Nanobody mutations against a Sandaracinus amylolyticus response regulator

The target was a two-component response regulator from Sandaracinus amylolyticus.

Target sequence: MARLLVAEDYDDFRELLADYLRARGHDVIEARNGAEAVEAARLEHPDAIVMDLMMPVRDGASATRELKSSSATRGIPVVAVTAAAPRGVPAQEICPGCDALVAKPVDFGTLLGTLASLLRS

Starting nanobody (VHH), with residues numbered sequentially along the chain: QVQLQESGGGLVQPGGSLRLSCAASGSTSSISASGWYRQVPGKERELVATIESNDFTDFADSARGRFTISRGNAKNTVYLQMNNLKPEDTAVYYCWSLTATGRPEVTWGQGTQVTVSS

The two are predicted to dock like this:
Amino acid sequence: MARLLVAEDYDDFRELLADYLRARGHDVIEARNGAEAVEAARLEHPDAIVMDLMMPVRDGASATRELKSSSATRGIPVVAVTAAAPRGVPAQEICPGCDALVAKPVDFGTLLGTLASLLRS
Amino acid sequence: QVQLQESGGGLVQPGGSLRLSCAASGSTSSISASGWYRQVPGKERELVATIESNDFTDFADSARGRFTISRGNAKNTVYLQMNNLKPEDTAVYYCWSLTATGRPEVTWGQGTQVTVSS
Repeated sequence: MARLLVAEDYDDFRELLADYLRARGHDVIEARNGAEAVEAARLEHPDAIVMDLMMPVRDGASATRELKSSSATRGIPVVAVTAAAPRGVPAQEICPGCDALVAKPVDFGTLLGTLASLLRS
Repeated sequence: QVQLQESGGGLVQPGGSLRLSCAASGSTSSISASGWYRQVPGKERELVATIESNDFTDFADSARGRFTISRGNAKNTVYLQMNNLKPEDTAVYYCWSLTATGRPEVTWGQGTQVTVSS
């Protein structure tokens, strides 16, 4: 069981993803944009973040850079969710500071495995 | 562009079984996952089961071991087999599908009532 932050601007998908992770025994904090994600990470100190890179108000790449620039939050693993995740391209090239990538459409099993891997290290 | 039609709900005695069906039509090749929610009026909905296009399945703890989820081959139909039903399984069951080519979209069915009465 972990506390997870899910940042996604599409309400129906964010709620479905949050419900899925809660059904797996996780506590889930939801954010609708990158600004909400940064604030929630500071206040709630999640064990990992699922960050959609393309969000209005503040995108996920910008939010990740801010999180990784602060000693309070830089240790929190970030899994980026992105439509463009070319095979063989390192996460750092697509999302500097991100610890892993999950391509859209999101494969829930792959997301769970990625989170489990990051939470064990 | 996806439409969902549920069937199979009804009244059943405790310990009985029901099989719910969810037939998808429209742009079904873009569906990456499907599943079932249930909701008791006045309570938060509960995600019961998921099945992904690669046939990975998962279940809420309340359903694990009693329910199975499967996909009909060429018919784009998802089934929820519910066994050993209990009064607390009484709810409206909603089928859903996720299409995530580009912008993710969740489509819902209209719901089917399952009632388990003593």

All structures and effects on binding described here were computed by a prediction model, and none was measured in the laboratory.

Trial 1. The starting design, as the first lead, received S53R in CDR2, where the serine had no steady contact with the target. The predicted effect was about neutral, and the mutation was not kept. R53 found no steady partner either, which probably explained the lack of change.

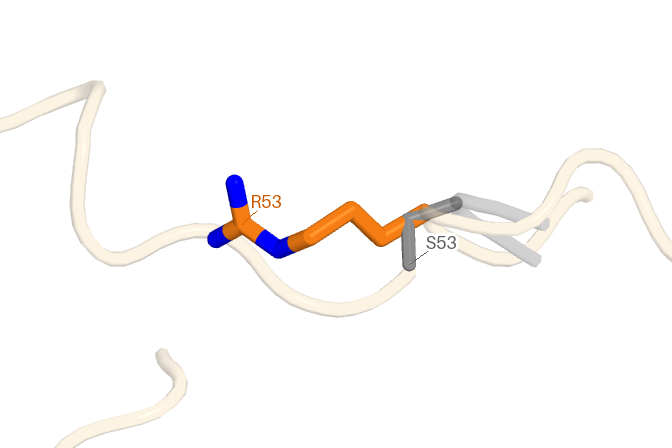
S53R, with the old side chain in gray and the new one in orange; target residues, blue in the close-ups, are too distant to be drawn here. Throughout, dashed lines are the polar contacts of just the one model drawn; the text follows the consensus of the predictions, so the two can differ.

Trial 2. F56W in CDR2 was combined with W96N and L98E in CDR3. The original residues lay against target G109, L16 and F13, respectively. The calculation strongly disfavored this variant. It could not be placed reliably on the target, plausibly because an amide and an acid were poor partners for the nonpolar L16 and F13, although no single mutation could be blamed.

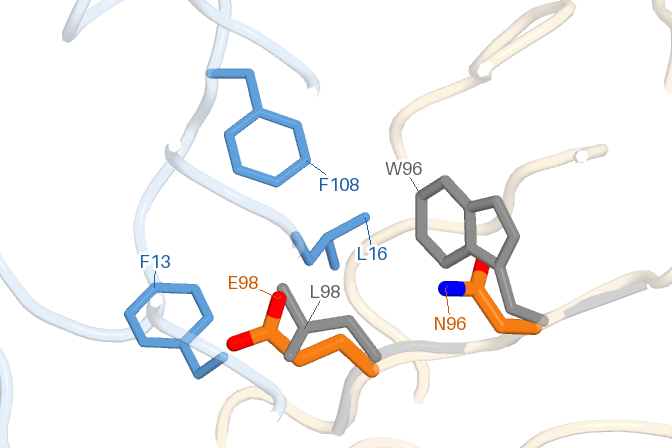
L98E and W96N, laid onto the earlier design's pose, with target F13, L16 and F108.

Trial 3. T50F, E52Y and D58L were made together in CDR2. Binder T50 touched target Y20, while binder D58 hydrogen-bonded to that tyrosine and formed a salt bridge with target R24. Binder E52 sat against target F108 and the like-charged D107, and hydrogen-bonded to the backbone of target F108 and G109. The variant was expected to be a much weaker binder. No dependable binding geometry emerged, suggesting that added hydrophobic bulk could not substitute for the polar contacts.

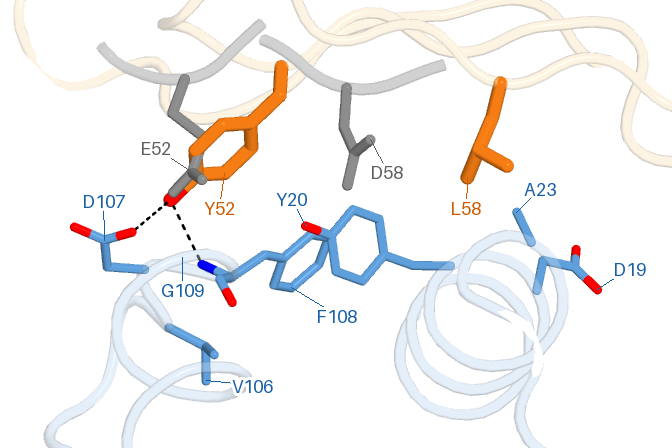
E52Y and D58L, with target residues including Y20, A23, D107, F108 and G109.

Trial 4. P104F replaced a CDR3 proline that rested on target Y10 and F13. The result was a poorer predicted binder. The phenylalanine reached target F13, V81, K104, P105 and V106, and binder R103 gained a salt bridge to target D9. In CDR2, however, E52 stopped packing against target D107, N54 lost its hydrogen bond to it, and F56 left target G109. Accommodating the ring may have shifted the nanobody at the expense of CDR2.

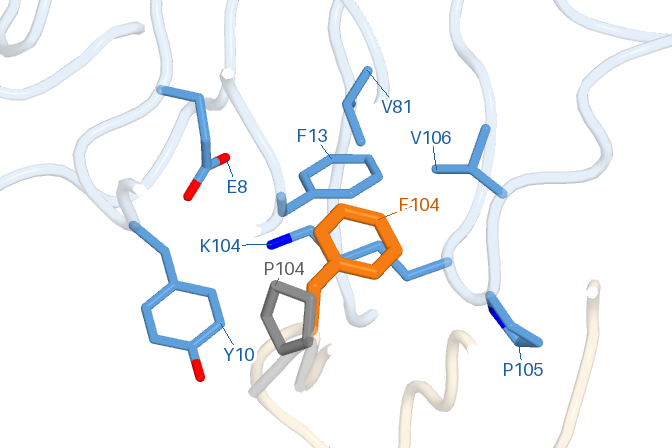
P104F among target Y10, F13, V81, K104, P105 and V106.

Trial 5. E52T removed the binder glutamate that lay near the negative charge of target D107 and bonded to the backbone of target F108 and G109. It was predicted to destabilize the complex. T52 only grazed D107 and made neither backbone bond, though binder T50 gained contact with target F108. Those hydrogen bonds apparently mattered more than relief from charge repulsion.

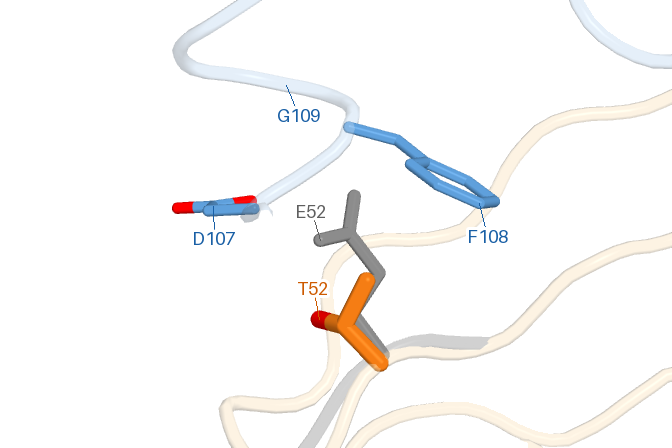
E52T beside target D107, F108 and G109.

Trial 6. S34A in CDR1 was combined with E105P and V106I in CDR3. Binder S34 and E105 had no steady target contacts, and binder V106 touched target D12. The predicted effect was positive, and this variant became the current lead. A34 still had no steady contact, but the new proline lay against target Y10 and F13, and I106 reached target F13 and L16 as well as D12. Binder W96 gained target F108, and binder L98 gained target P105 and V106. In CDR2, N54 lost its bond to target D107, and F56 and D58 lost their packing against target G109 and Y20, respectively. Fuller coverage of the nonpolar surface around F13 probably outweighed these losses, though the trial did not separate the mutations.

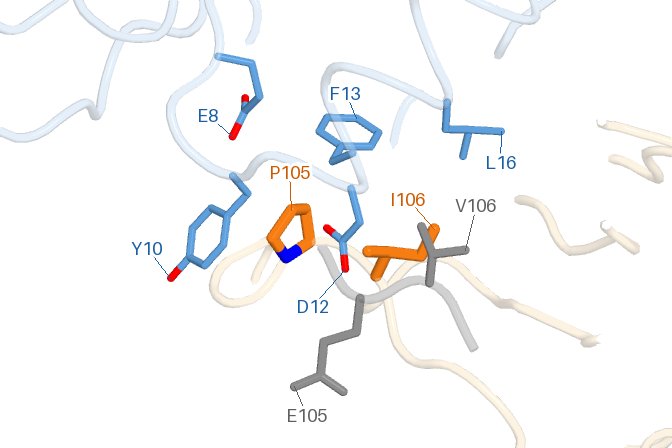
V106I and E105P, with target Y10, D12, F13 and L16.

Trial 7. The current lead received S30I, D58F and P104L. Binder S30 had no steady partner, D58 formed a salt bridge with target R24, and P104 touched target Y10. This combination was disfavored by the calculation. I30 stayed out of the interface, L104 kept the Y10 contact, and F58 lay against target A23 and R24. Binder L98 also exchanged target P105 for F108. Loss of the salt bridge was a plausible cause, but was not tested alone.

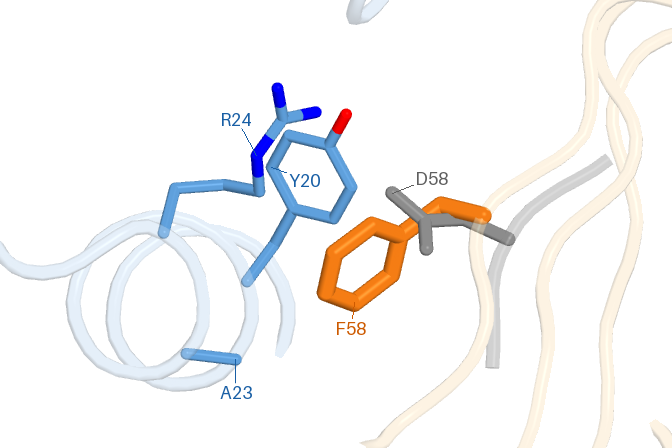
D58F beside target Y20, A23 and R24.

Trial 8. S53R was tried again, now in the current lead, where the serine still lacked a steady contact. This time the variant was expected to be a weaker binder. R53 merely brushed target P105. Binder W96 lost target F108, and binder L98 moved from target P105 and V106 to L16 and F108. The arginine may have indirectly disturbed packing gained in trial 6, which would explain its neutrality in the starting design.

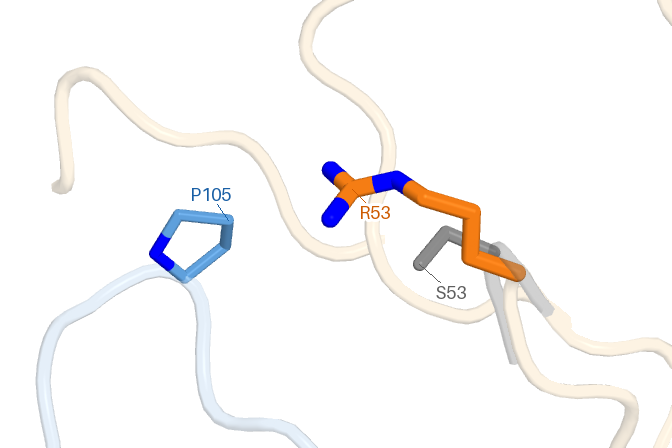
S53R near target P105.

Trial 9. R103P replaced a CDR3 arginine that leaned on target Y10 and lay near the like-charged target K104. The predicted effect was negative. P103 made no steady contact, binder L98 traded target P105 for L16, and binder A100 picked up target P105. Losing the tyrosine contact or constraining the loop may have cost more than removing the repulsion saved.

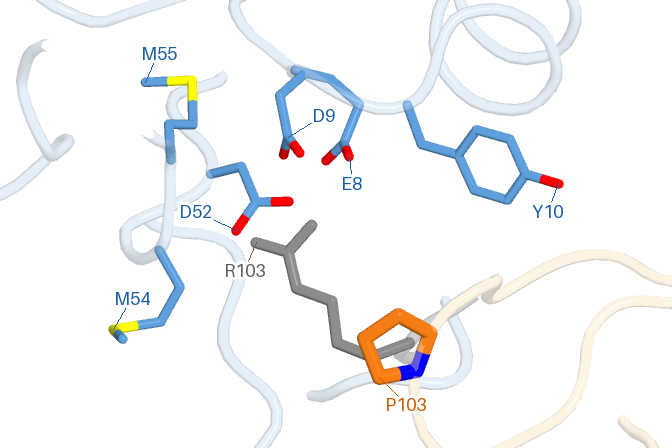
R103P, with target residues including E8, D9, Y10 and M54.

Trial 10. L98R, G102N and P104Q were introduced in CDR3. L98 had been seated against target F13, P105 and V106, G102 had skimmed target Y10 and K104, and P104 had touched target Y10. Together the mutations were predicted to destabilize the complex severely. The bound position became uncertain, so new contacts could not be assigned. A charge in the nonpolar site of binder L98 was a likely contributor, as in trial 2.

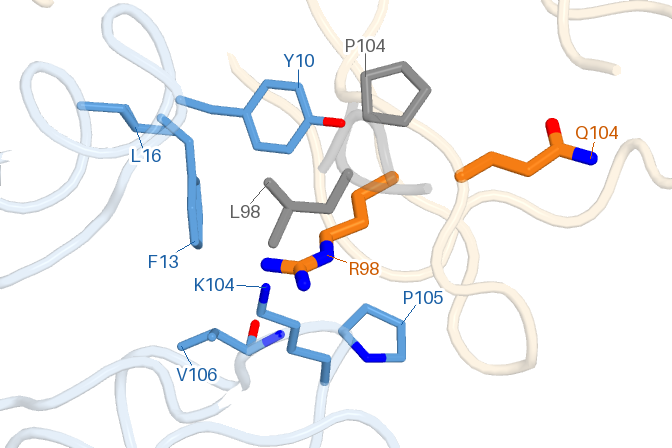
L98R and P104Q, laid onto the earlier design's pose, with target Y10, F13, P105 and V106.

Trial 11. L98I, P104N and P105L changed the same leucine and both neighboring CDR3 prolines. Binder P104 touched target Y10, and binder P105 touched target Y10 and F13. The variant was a far poorer predicted binder. I98 contacted target F13, L16 and F108, while N104 reached target F13, K104 and P105 and bonded to the backbone of target V106. L105 retained only Y10, binder W96 lost target F108, and binder W108 lost its packing against target D12. Despite the new contacts, a loop without its prolines may have held its shape less well.

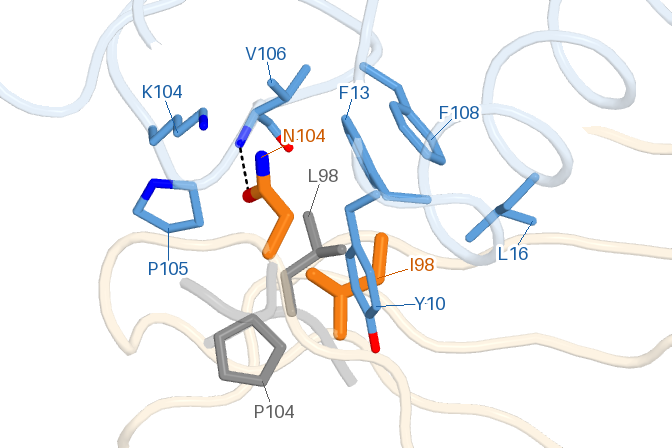
L98I and P104N among target F13, L16, K104, P105, V106 and F108.

Trial 12. L98P, G102A and I106G were made together. Binder L98 and I106 both contacted target F13 and residues around it, whereas G102 only grazed the target. The calculation heavily disfavored the set and gave no trustworthy arrangement of the complex. Removing both large aliphatic side chains probably uncovered the nonpolar patch, and proline and glycine could also have altered the CDR3 backbone.

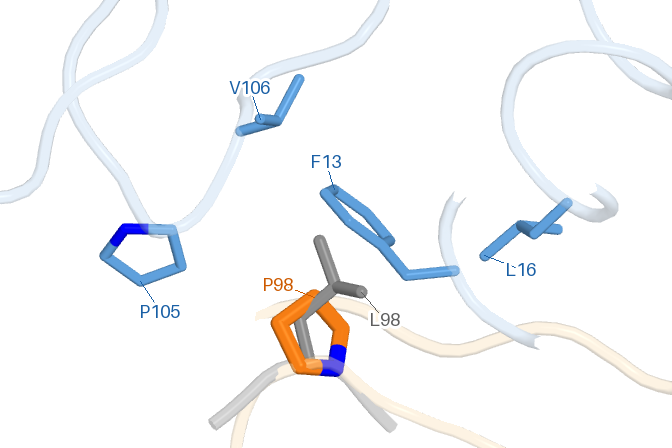
L98P, laid onto the earlier design's pose, with target F13, L16, P105 and V106.

Trial 13. S32F, D58E and I106Y changed a residue in each CDR. Binder S32 lightly touched target P105, D58 paired with target R24, and I106 fitted against target D12, F13 and L16. The predicted effect was strongly negative. The nanobody had no well-defined placement. Since D58E preserved the charge, crowding by the new rings seemed the likelier cause, but this remained unresolved.

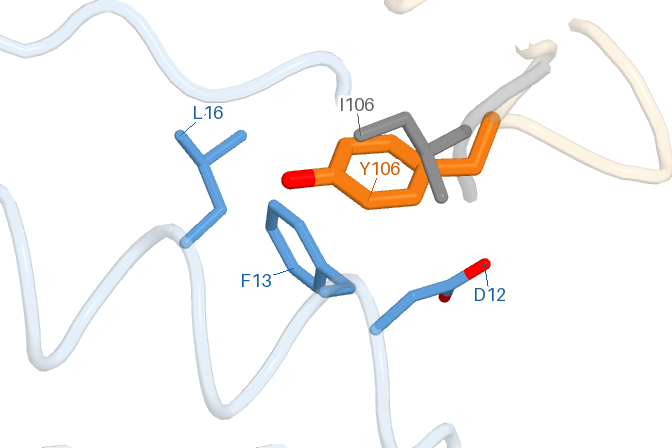
I106Y, laid onto the earlier design's pose, with target D12, F13 and L16.

Trial 14. S32T added a methyl group to the CDR1 serine at the edge of target P105. The variant was expected to be a much weaker binder. T32 and binder A100 now packed against that proline, and binder R103 hydrogen-bonded to target Y10, but binder L98 lost target P105 and V106. The branched side chain may have shifted this target loop, although the contacts did not explain so large an effect.

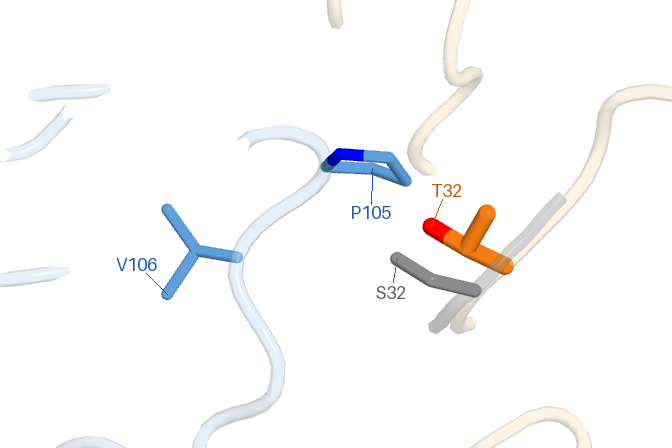
S32T beside target P105 and V106.

Trial 15. E52D shortened the CDR2 acid near target D107. In the current lead, the glutamate touched target F108 and bonded to the backbone of target G109. The mutation was strongly favored by the calculation, and the variant became the current lead. D52 hydrogen-bonded to the backbone of both F108 and G109 and sat against D107 despite their shared charge. Binder S53 now bonded to target D107 through its side chain and backbone, and binder T50 gained target F108. The shorter acid probably let CDR2 settle closer while supplying the backbone bonds that threonine had not.

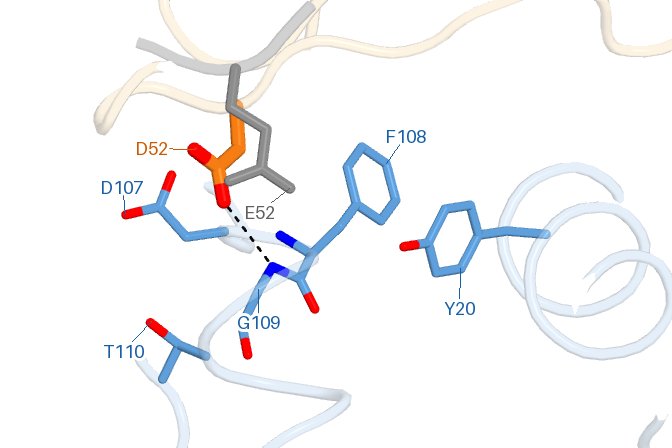
E52D, with target Y20, D107, F108, G109 and T110.

Trial 16. A33M enlarged a CDR1 alanine that contacted target F108. Predicted binding was essentially unchanged, and the current lead was retained. M33 touched the same residue, while binder S32 lost target P105, binder T50 lost target Y20, and binder D52 lost its bond to the target F108 backbone. The extra bulk seemed tolerated but found no new partner.

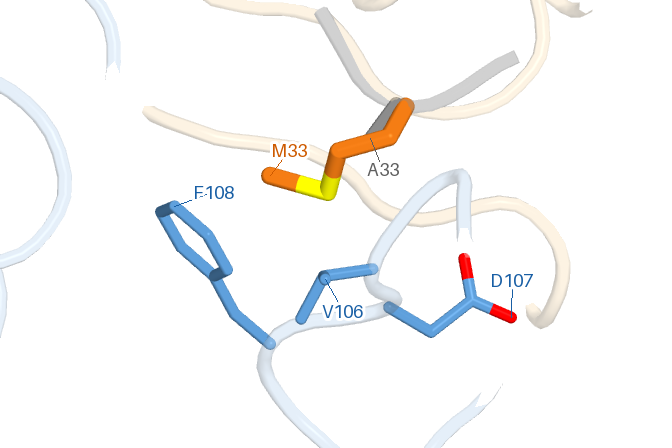
A33M beside target V106, D107 and F108.

Trial 17. P105T replaced the binder proline introduced in trial 6, which rested on target Y10 and F13. The change was predicted to destabilize the complex greatly. T105 had no steady contact. Binder R103 and P104 packed against target Y10 and binder A100 against target P105, but binder L98 lost target P105 and V106, and the binder S53 backbone lost its bond to target D107. This single mutation suggested that the proline both fitted the aromatic pair and held CDR3 in shape.

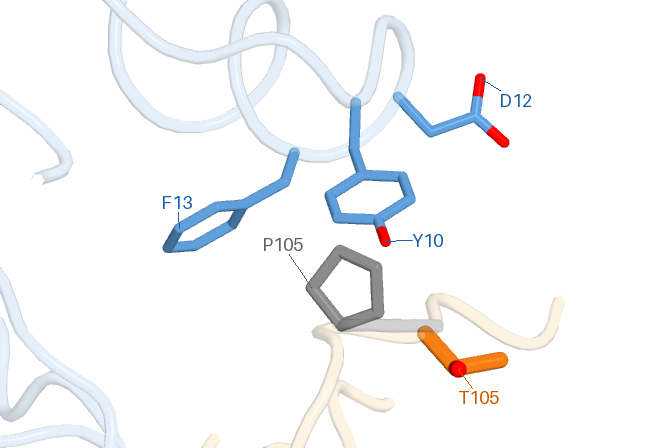
P105T, with target Y10, D12 and F13.

Trial 18. W96Y, L98V and P104W were combined in CDR3. W96 spanned target L16 and F108, L98 contacted target F13, P105 and V106, and P104 only skirted target Y10. The outcome was a much poorer predicted binder, with no reliable bound orientation. Smaller side chains at 96 and 98 may have left gaps while the tryptophan crowded the loop, but these effects could not be separated.

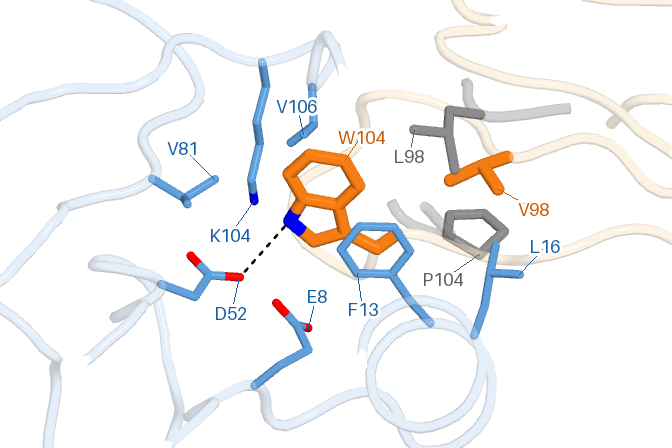
L98V and P104W, with target residues including F13, L16, V81, K104 and V106.

The best design overall came from trial 15 and carried S34A, E52D, E105P and V106I. It was expected to be a much stronger binder than the starting nanobody, and its interface was predicted with confidence.

Final sequence: QVQLQESGGGLVQPGGSLRLSCAASGSTSSISAAGWYRQVPGKERELVATIDSNDFTDFADSARGRFTISRGNAKNTVYLQMNNLKPEDTAVYYCWSLTATGRPPITWGQGTQVTVSS

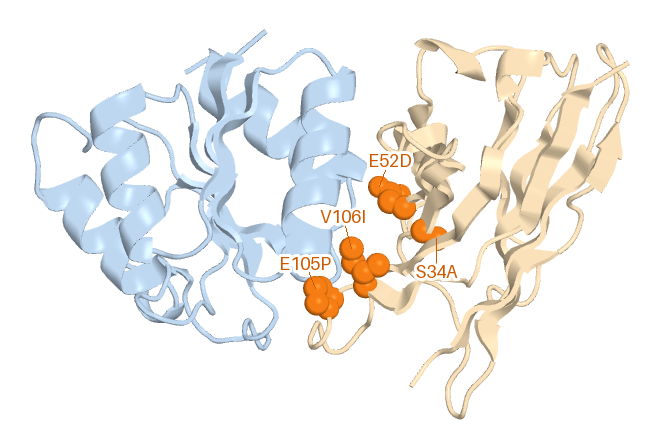
The final complex, with the target in pale blue, the binder in pale orange and the side chains that differ from the start as orange spheres.

Against this target, the predictions favored closely fitted nonpolar side chains in CDR3. Binder W96 covered target L16 and F108, binder L98 met target F13, P105 and V106, and binder I106 lay over target D12, F13 and L16. Proline at binder position 105, against target Y10 and F13, had the clearest individual support among these.

Around that patch, they favored specific polar contacts. Aspartate at binder position 52 was preferred for bonding to the backbone of target F108 and G109, with binder S53 and N54 bonding to target D107. Binder D58 engaged target Y20 and R24. The framework residues Y37, R45, L47 and W108 contacted the target helix running through D12, E15, L16, D19 and Y20, but were never varied.

The predictions argued against threonine at binder positions 32, 52 or 105, proline at 103, phenylalanine at 104, and arginine at 53 in the design from trial 6. Every combination that replaced binder L98 or D58 was also disfavored, though neither was changed alone. Adding contacts or removing a like-charge pair was not enough: the favored design kept CDR3 packed around target F13 while CDR2 stayed bonded to target D107 through G109.